# Fitting a nanobody to a phosphopantetheine-binding protein

The surface this nanobody covers is a patchwork of helices and loops, mixing polar and charged side chains with exposed aromatic rings. It belongs to a phosphopantetheine-binding protein from Eubacteriales, and the sequence may represent just one domain.

Target sequence: MSETEKRVKDIWSEVFHTSDIALTDNFFEIGGDSIKGMQIITKLNQQLSFIEVTDFFEYQTIADIAAKIDQDYSWRE

Starting nanobody: EVQLVESGGGLVQPGGSLRLSCAASGRTSNTNLMGWYRQAPGKGRELVAGIRVFLDETGYADSVKGRFTISRDNAKNTLYLQMNSLRPEDTAVYYCAFRTAEYRGGLWYRADYWGQGTLVTVSS

In silico complex, binder last:
Amino acid sequence: MSETEKRVKDIWSEVFHTSDIALTDNFFEIGGDSIKGMQIITKLNQQLSFIEVTDFFEYQTIADIAAKIDQDYSWRE
Amino acid sequence: EVQLVESGGGLVQPGGSLRLSCAASGRTSNTNLMGWYRQAPGKGRELVAGIRVFLDETGYADSVKGRFTISRDNAKNTLYLQMNSLRPEDTAVYYCAFRTAEYRGGLWYRADYWGQGTLVTVSS
Repeated sequence: MSETEKRVKDIWSEVFHTSDIALTDNFFEIGGDSIKGMQIITKLNQQLSFIEVTDFFEYQTIADIAAKIDQDYSWRE
Repeated sequence: EVQLVESGGGLVQPGGSLRLSCAASGRTSNTNLMGWYRQAPGKGRELVAGIRVFLDETGYADSVKGRFTISRDNAKNTLYLQMNSLRPEDTAVYYCAFRTAEYRGGLWYRADYWGQGTLVTVSS
């Protein structure tokens, strides 16, 4: 589990009030809704990386959003 | 809004060293990426070194690994690039850049801020 995946999982766990979330669990399938989605987006922007609402609908698992975040850093080859 | 001012560029012989500074002012609290980029004549701007602020992770282009060190002083709101063992191919204008996440009208926006650049010339 990458450091980015760990940080994203911590944010999801805070919003869902459980740490029992797999990296491949789909946000909507585990009980995500628009309120939880906006809470996660806000926490990501404040604590980790820039993320748009549209990114969140495209990248719906912890693993996918973490990979998107890691790809967005311009200092990576 | 963030303002960035680079300093420390100059003319240096191959094998020499320079330390670049980037003084940041304004609203920097939502900065998630800090970096140094360079642009050689006739070439595009390329990443040299970066810090992922919230992860406290540094990264370097392969061409500068082991020779350049990025660091920051949060109390002075300043980003540094220590450049050692300089080579003629390091000749470029060096820019610092900050990326922020900004909240406006219910939406998050990315804002990239750049300094004016500081020229580094490595020549014998």

Every structure and outcome here is computed, so any verdict on binding is a prediction rather than a measurement. Each design edits the template, meaning the best design so far. Residues are numbered sequentially along each chain, not by an antibody scheme.

## CDR3 and CDR2 against the target's loop and helices

The first design carries R110I, replacing a CDR3 arginine that rests against the target's Phe50. It underperforms the template in silico by a wide margin. No reliable bound arrangement emerges, so there are no new contacts to inspect. Arginine can lay a long, positively charged side chain along an aromatic ring, which short, branched isoleucine probably cannot imitate.

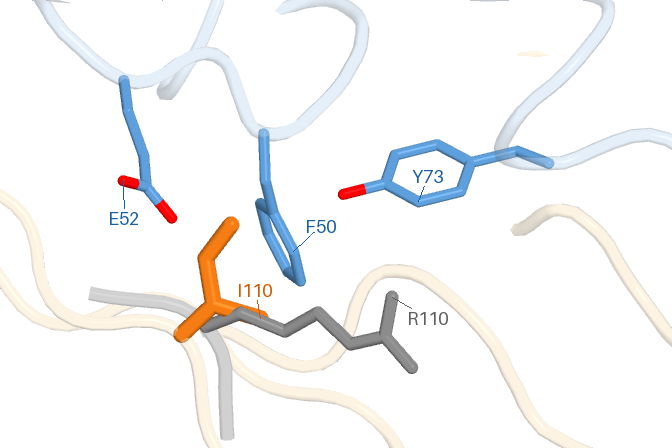
R110I near the target's Phe50, Glu52 and Tyr73, with the old side chain gray, the new one orange and target residues blue. The close-ups each come from a single predicted structure, whose polar contacts are dashed; the text counts only contacts that most of the models share.

In CDR2, F54D swaps out a ring that lies against the target's Gln46, Gln47 and Leu48, at a position that also makes a backbone hydrogen bond to its Arg7. This design underperforms in silico. The aspartate keeps that bond and adds a salt bridge to Arg7, but no longer reaches Gln46. An exposed charge pair seems to be poor compensation for the ring's broad coverage.

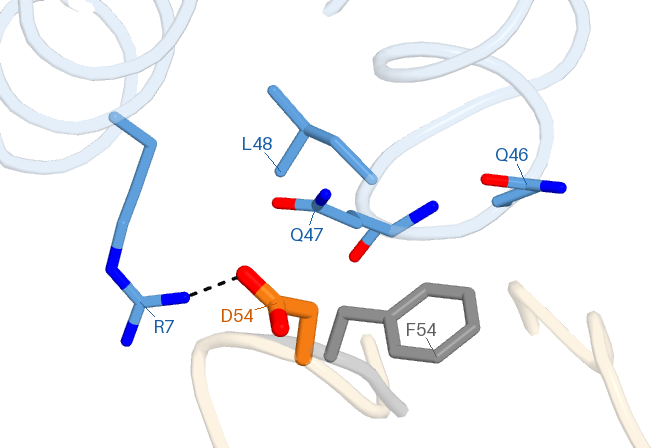
F54D beside the target's Arg7, Gln46, Gln47 and Leu48.

Y109R alters a CDR3 tyrosine that only grazes the target's Phe50. In silico, the design is level with the template and is not adopted. Arginine stays just as peripheral, which likely explains the indifference.

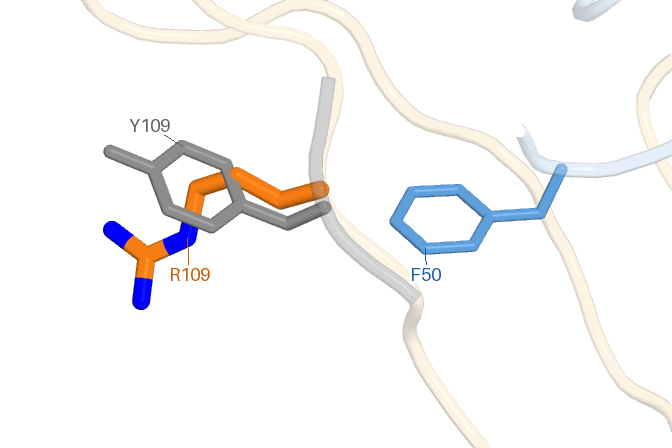
Y109R with the target's Phe50.

The binder's Leu55 sits against the target's Glu3, Arg7 and Leu48, and L55R gives it a positive charge. The result underperforms severely in silico. The complex cannot be modelled with confidence. Although Glu3 offers an opposite charge, arginine may be repelled by Arg7 and make a poor partner for the greasy Leu48.

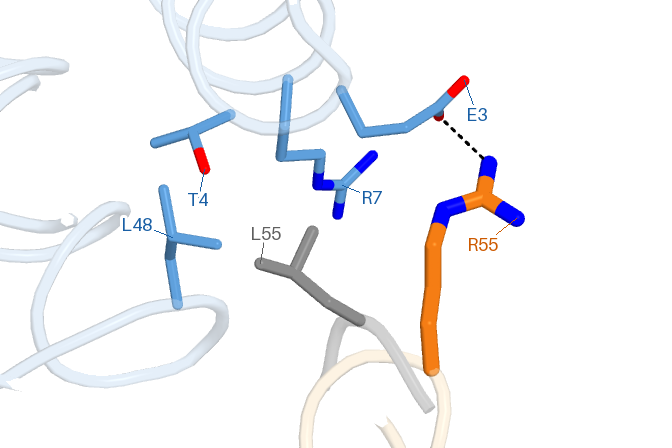
L55R among the target's Glu3, Thr4, Arg7 and Leu48.

R52P replaces a CDR2 arginine that forms a salt bridge with the target's Asp70 and leans on its Tyr73 and Trp75. In silico, it underperforms. Proline retains only the Tyr73 contact, and the surroundings shift: the binder's Leu55 leaves Arg7 for Tyr73, while its Glu57 approaches the target's like-charged Glu3. Both the missing salt bridge and proline's constraint on the backbone could contribute.

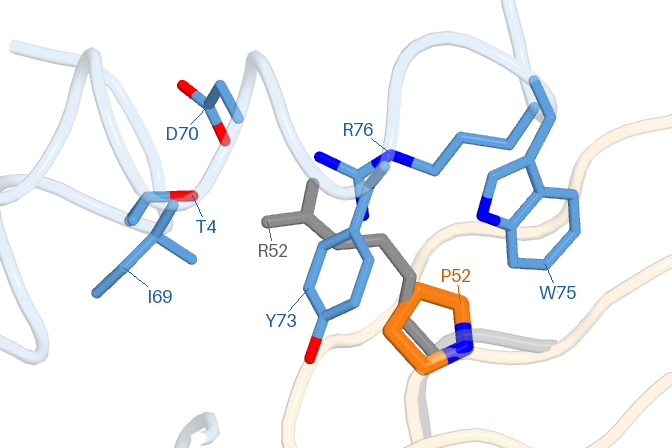
R52P with the target's Thr4, Ile69, Asp70, Tyr73, Trp75 and Arg76.

## Between the target's Phe50 loop and Tyr73

The next design pairs N32H in CDR1 with G50Q in CDR2. The binder's Asn32 touches the target's Ser49, while its Gly50 just brushes the target's Trp75. Together the edits outperform the template in silico, and both are carried forward.

His32 hydrogen-bonds to the target backbone at Asn45 and Phe50, and nestles against those residues as well as Leu48 and Ser49. The binder's Gln50 hydrogen-bonds to the backbone of the target's Tyr73. Both side chains appear to satisfy exposed backbone groups that their predecessors left alone, though their separate contributions are unknown.

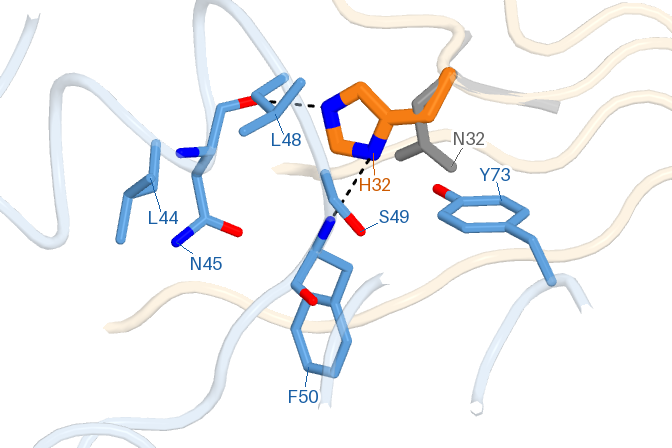
N32H beside the target's Leu44, Asn45, Leu48, Ser49, Phe50 and Tyr73.

R52S and F54T shrink two CDR2 residues at once: the arginine paired with the target's Asp70 and the ring covering its Gln46, Gln47 and Leu48. This combination underperforms the new template in silico. Ser52 finds no lasting partner, and Thr54 gains a hydrogen bond to the Leu48 backbone but gives up Gln46. Either loss could be responsible.

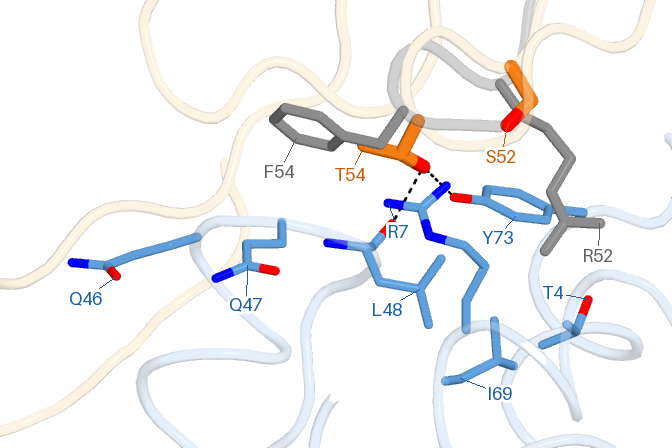
F54T and R52S with the target's Thr4, Arg7, Gln46, Gln47, Leu48, Ile69 and Tyr73.

L33A trims a CDR1 leucine that contacts the target's Tyr73. The design outperforms in silico and becomes the template. Alanine still touches Tyr73, and the binder's Gln50 now packs there too. Farther away, the binder's Trp108 gains a hydrogen bond to the target's Thr42, while its Ala101 loses touch with Asn45. Removing bulk may let the surfaces settle together more comfortably.

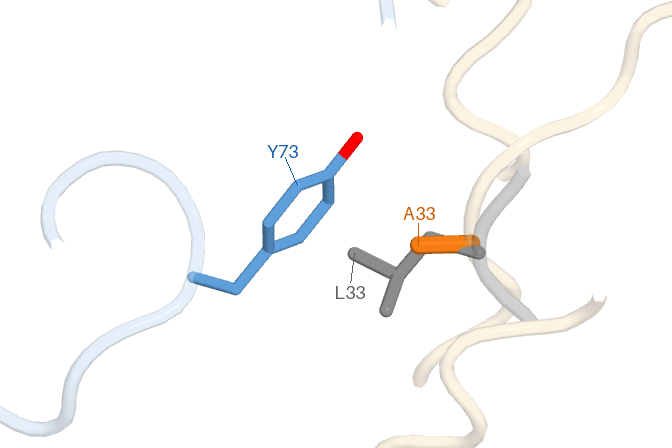
L33A against the target's Tyr73.

## CDR3 along the edge of the site

R110Y puts an aromatic ring in place of the binder's arginine on the target's Phe50. It heavily underperforms in silico. The prediction yields no dependable docking. Ring stacking might sound attractive, but tyrosine, like isoleucine, lacks the flexible chain and positive charge that this position seems to need.

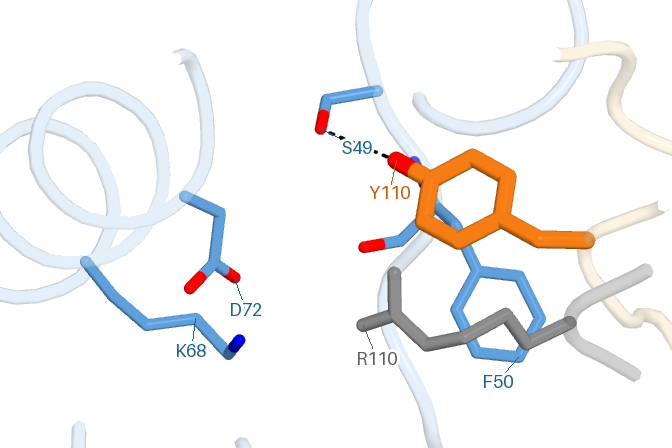
R110Y near the target's Ser49, Phe50, Lys68 and Asp72.

Y109R is tried on the current template, where the tyrosine still skims the target's Phe50. The design ties in silico, so tyrosine stays. Arginine again makes only glancing contact, suggesting that the edits elsewhere have not given this position a role.

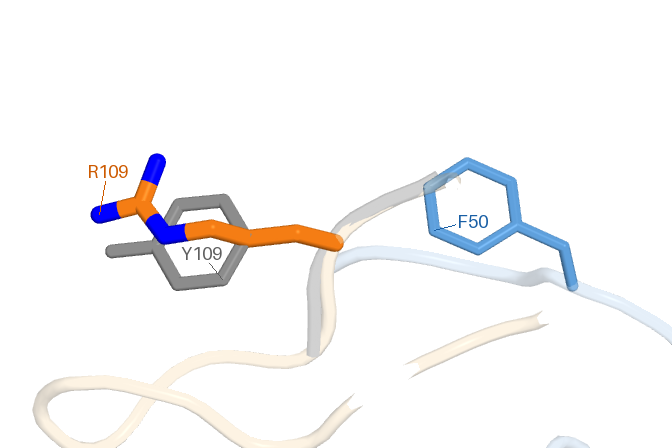
Y109R alongside the target's Phe50.

R99S and Y109E come together in CDR3. The binder's Arg99 hydrogen-bonds to the backbone of the target's Asp72 and lies against its Tyr73, while Tyr109 sits at the fringe of the target's Phe50. In silico, the pair underperforms drastically. No trustworthy complex is predicted. Serine is probably too short to do Arg99's job, but glutamate also adds negative charge facing an acidic protein, and the two effects cannot be separated.

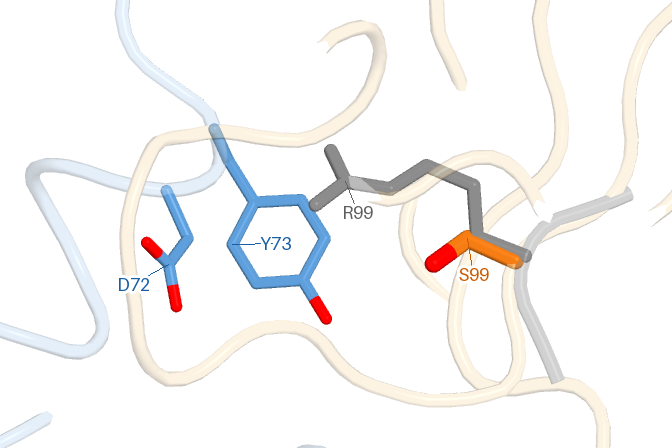
R99S, overlaid on the template's pose, with the target's Asp72 and Tyr73.

## Rings around the target's Asn45 and Gln46

H32Y enlarges the CDR1 histidine that bonds to the target backbone at Asn45 and Phe50. The design underperforms in silico. Tyrosine loses those bonds, touching Ser49, Phe50 and Tyr73 instead and making a backbone hydrogen bond to Tyr73. The binder's Arg99 also lets go of Asp72 and Tyr73, and its Trp108 loses the bond to Thr42. The larger ring seems to disturb the fit well beyond its own site.

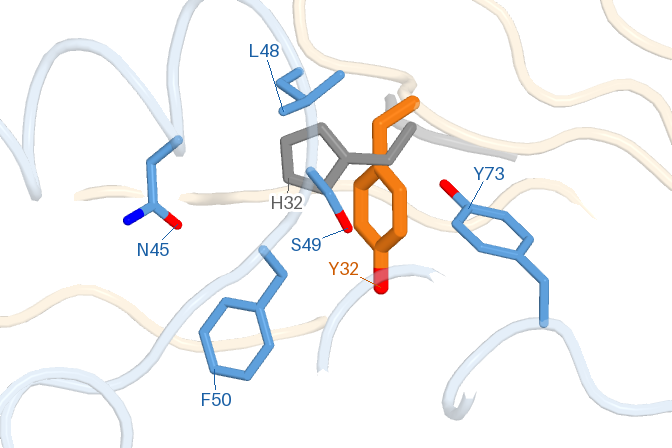
H32Y with the target's Asn45, Leu48, Ser49, Phe50 and Tyr73.

In CDR3, Trp108 spans the target's Thr42, Asn45 and Gln46 and hydrogen-bonds to Thr42. With W108L, the design underperforms by a long way in silico. Its placement on the target becomes uncertain. Leucine is hydrophobic too, but it has neither the broad face nor the hydrogen-bond donor that likely suits this polar helix.

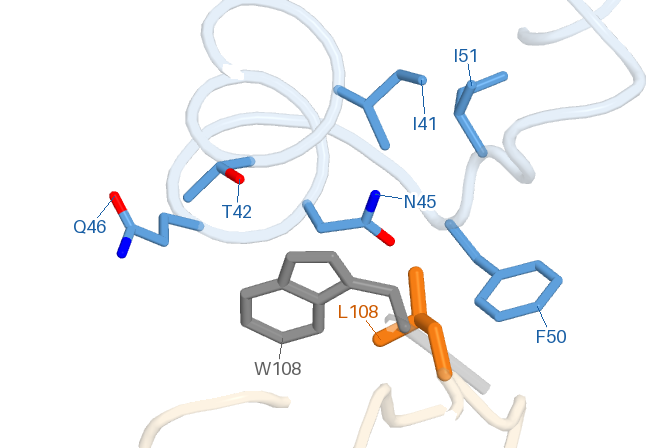
W108L near the target's Ile41, Thr42, Asn45, Gln46, Phe50 and Ile51.

F54L substitutes a smaller nonpolar side chain for the CDR2 ring on the target's Gln46, Gln47 and Leu48. In silico, this design underperforms the template. Leucine touches Arg7 and Gln47, but the Gln46 and Leu48 contacts disappear, along with the backbone bond to Arg7. Every replacement tried here gives up Gln46, which suggests that phenylalanine's shape and reach matter more than greasiness alone.

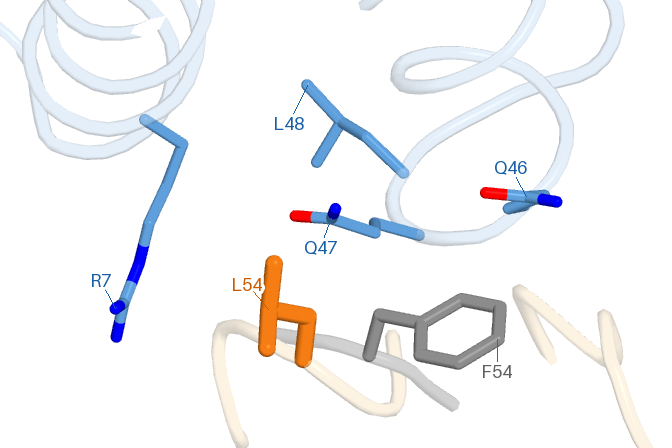
F54L beside the target's Arg7, Gln46, Gln47 and Leu48.

N30I changes a CDR1 asparagine that only just reaches the target's Asn45 and Gln46. It outperforms in silico, and isoleucine joins the template. The new side chain settles against Gln46, plausibly covering the nonpolar stem of the glutamine, so that a marginal contact becomes a useful one.

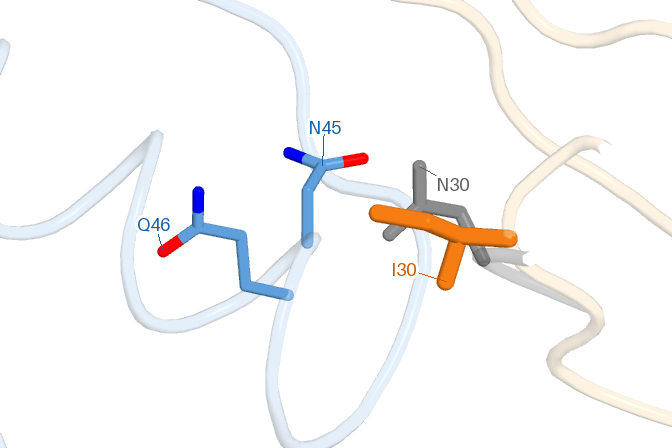
N30I next to the target's Asn45 and Gln46.

## The contacts at the target's Phe50 and Tyr73

Y109R returns, with the binder's tyrosine still on the outskirts of the target's Phe50. Performance in silico is essentially unchanged, and the edit is left out. Arginine hardly engages the ring either, so the two residues appear interchangeable here.

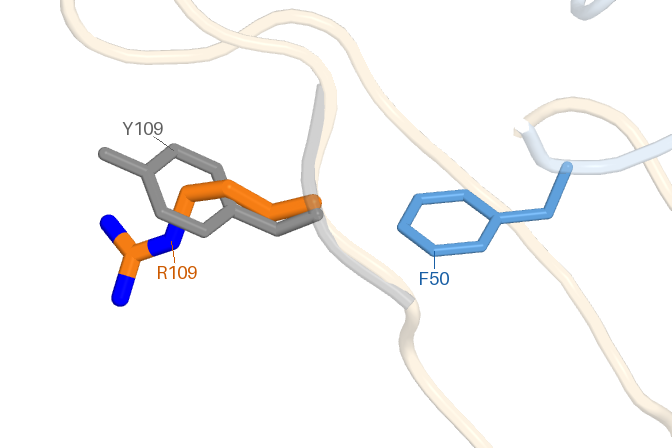
Y109R and the target's Phe50.

R52A and R99F remove the two binder arginines that lie against the target's Tyr73, one bridging to Asp70 and the other bonding to the Asp72 backbone. The design underperforms sharply in silico. It has no convincing bound model. Neither replacement side chain can supply those polar interactions, a likely cause, though the blame cannot be divided between them.

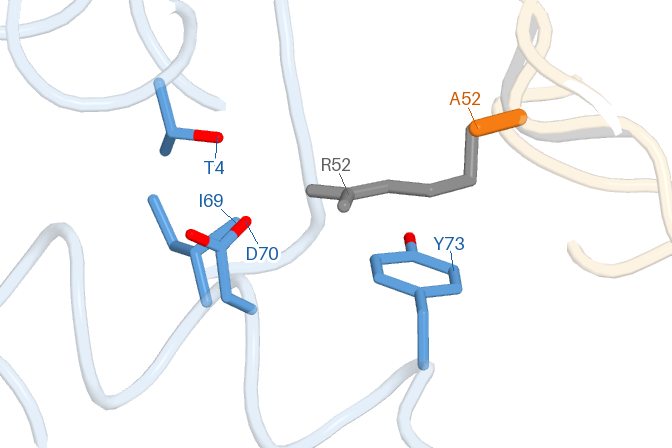
R52A, overlaid on the template's pose, with the target's Thr4, Ile69, Asp70 and Tyr73.

R110K exchanges the binder's arginine on the target's Phe50 for lysine. This design matches the template in silico, and arginine is retained. Lysine lies against the same ring. Set beside isoleucine and tyrosine, it suggests that the position needs a long, flexible side chain with a positive tip.

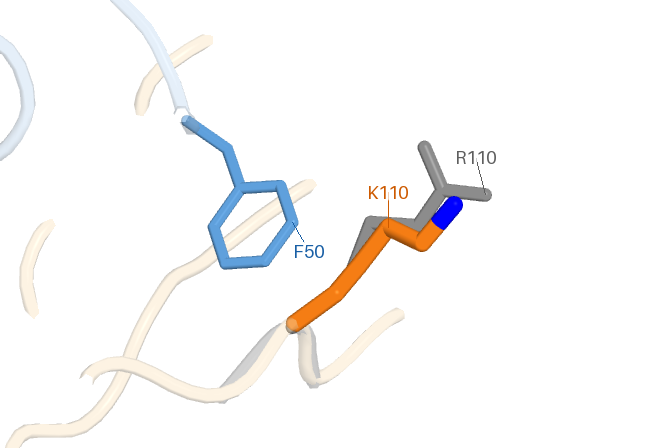
R110K against the target's Phe50.

## The interface as a whole

The best design combines N30I, N32H, L33A and G50Q. It far outperforms the starting nanobody in silico, and its interface is predicted with confidence.

Its sequence: EVQLVESGGGLVQPGGSLRLSCAASGRTSITHAMGWYRQAPGKGRELVAQIRVFLDETGYADSVKGRFTISRDNAKNTLYLQMNSLRPEDTAVYYCAFRTAEYRGGLWYRADYWGQGTLVTVSS

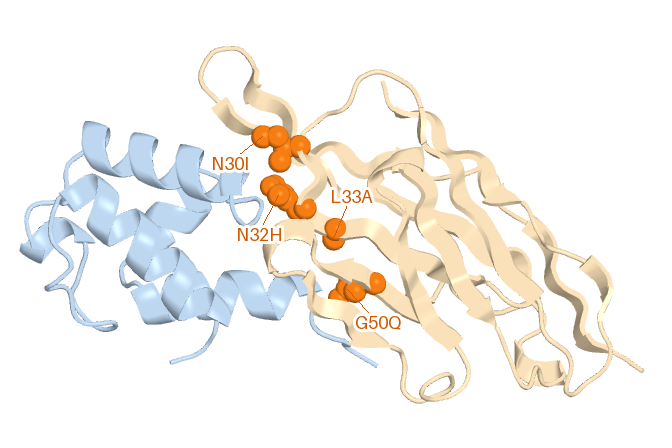
The final complex, with the target pale blue, the binder pale orange and side chains that differ from the start as orange spheres.

The predictions favor broad aromatic side chains on the target's stretch from Thr42 to Leu48, supplied by the binder's Trp108 and Phe54, with nonpolar support from its Ile30 and Leu55. They favor a compact hydrogen-bonding ring at binder position 32 for the target backbone at Asn45 and Phe50, and arginine or lysine at 110 for the Phe50 ring.

Around the target's Tyr73, the preferred arrangement is a small residue at binder position 33, with Arg52 reaching Asp70. The binder's Gln50 and Arg99 bond to the target backbone nearby, although neither is tested alone. Framework residues Leu47 and Ala61 add contact with the target's Trp75, while binder position 109 accepts tyrosine or arginine.

By these predictions, a binder should avoid shrinking the rings at 54 and 108, putting tyrosine at 32, placing arginine at 55 beside the target's Arg7, or giving up the long, positive side chains at 52, 99 and 110.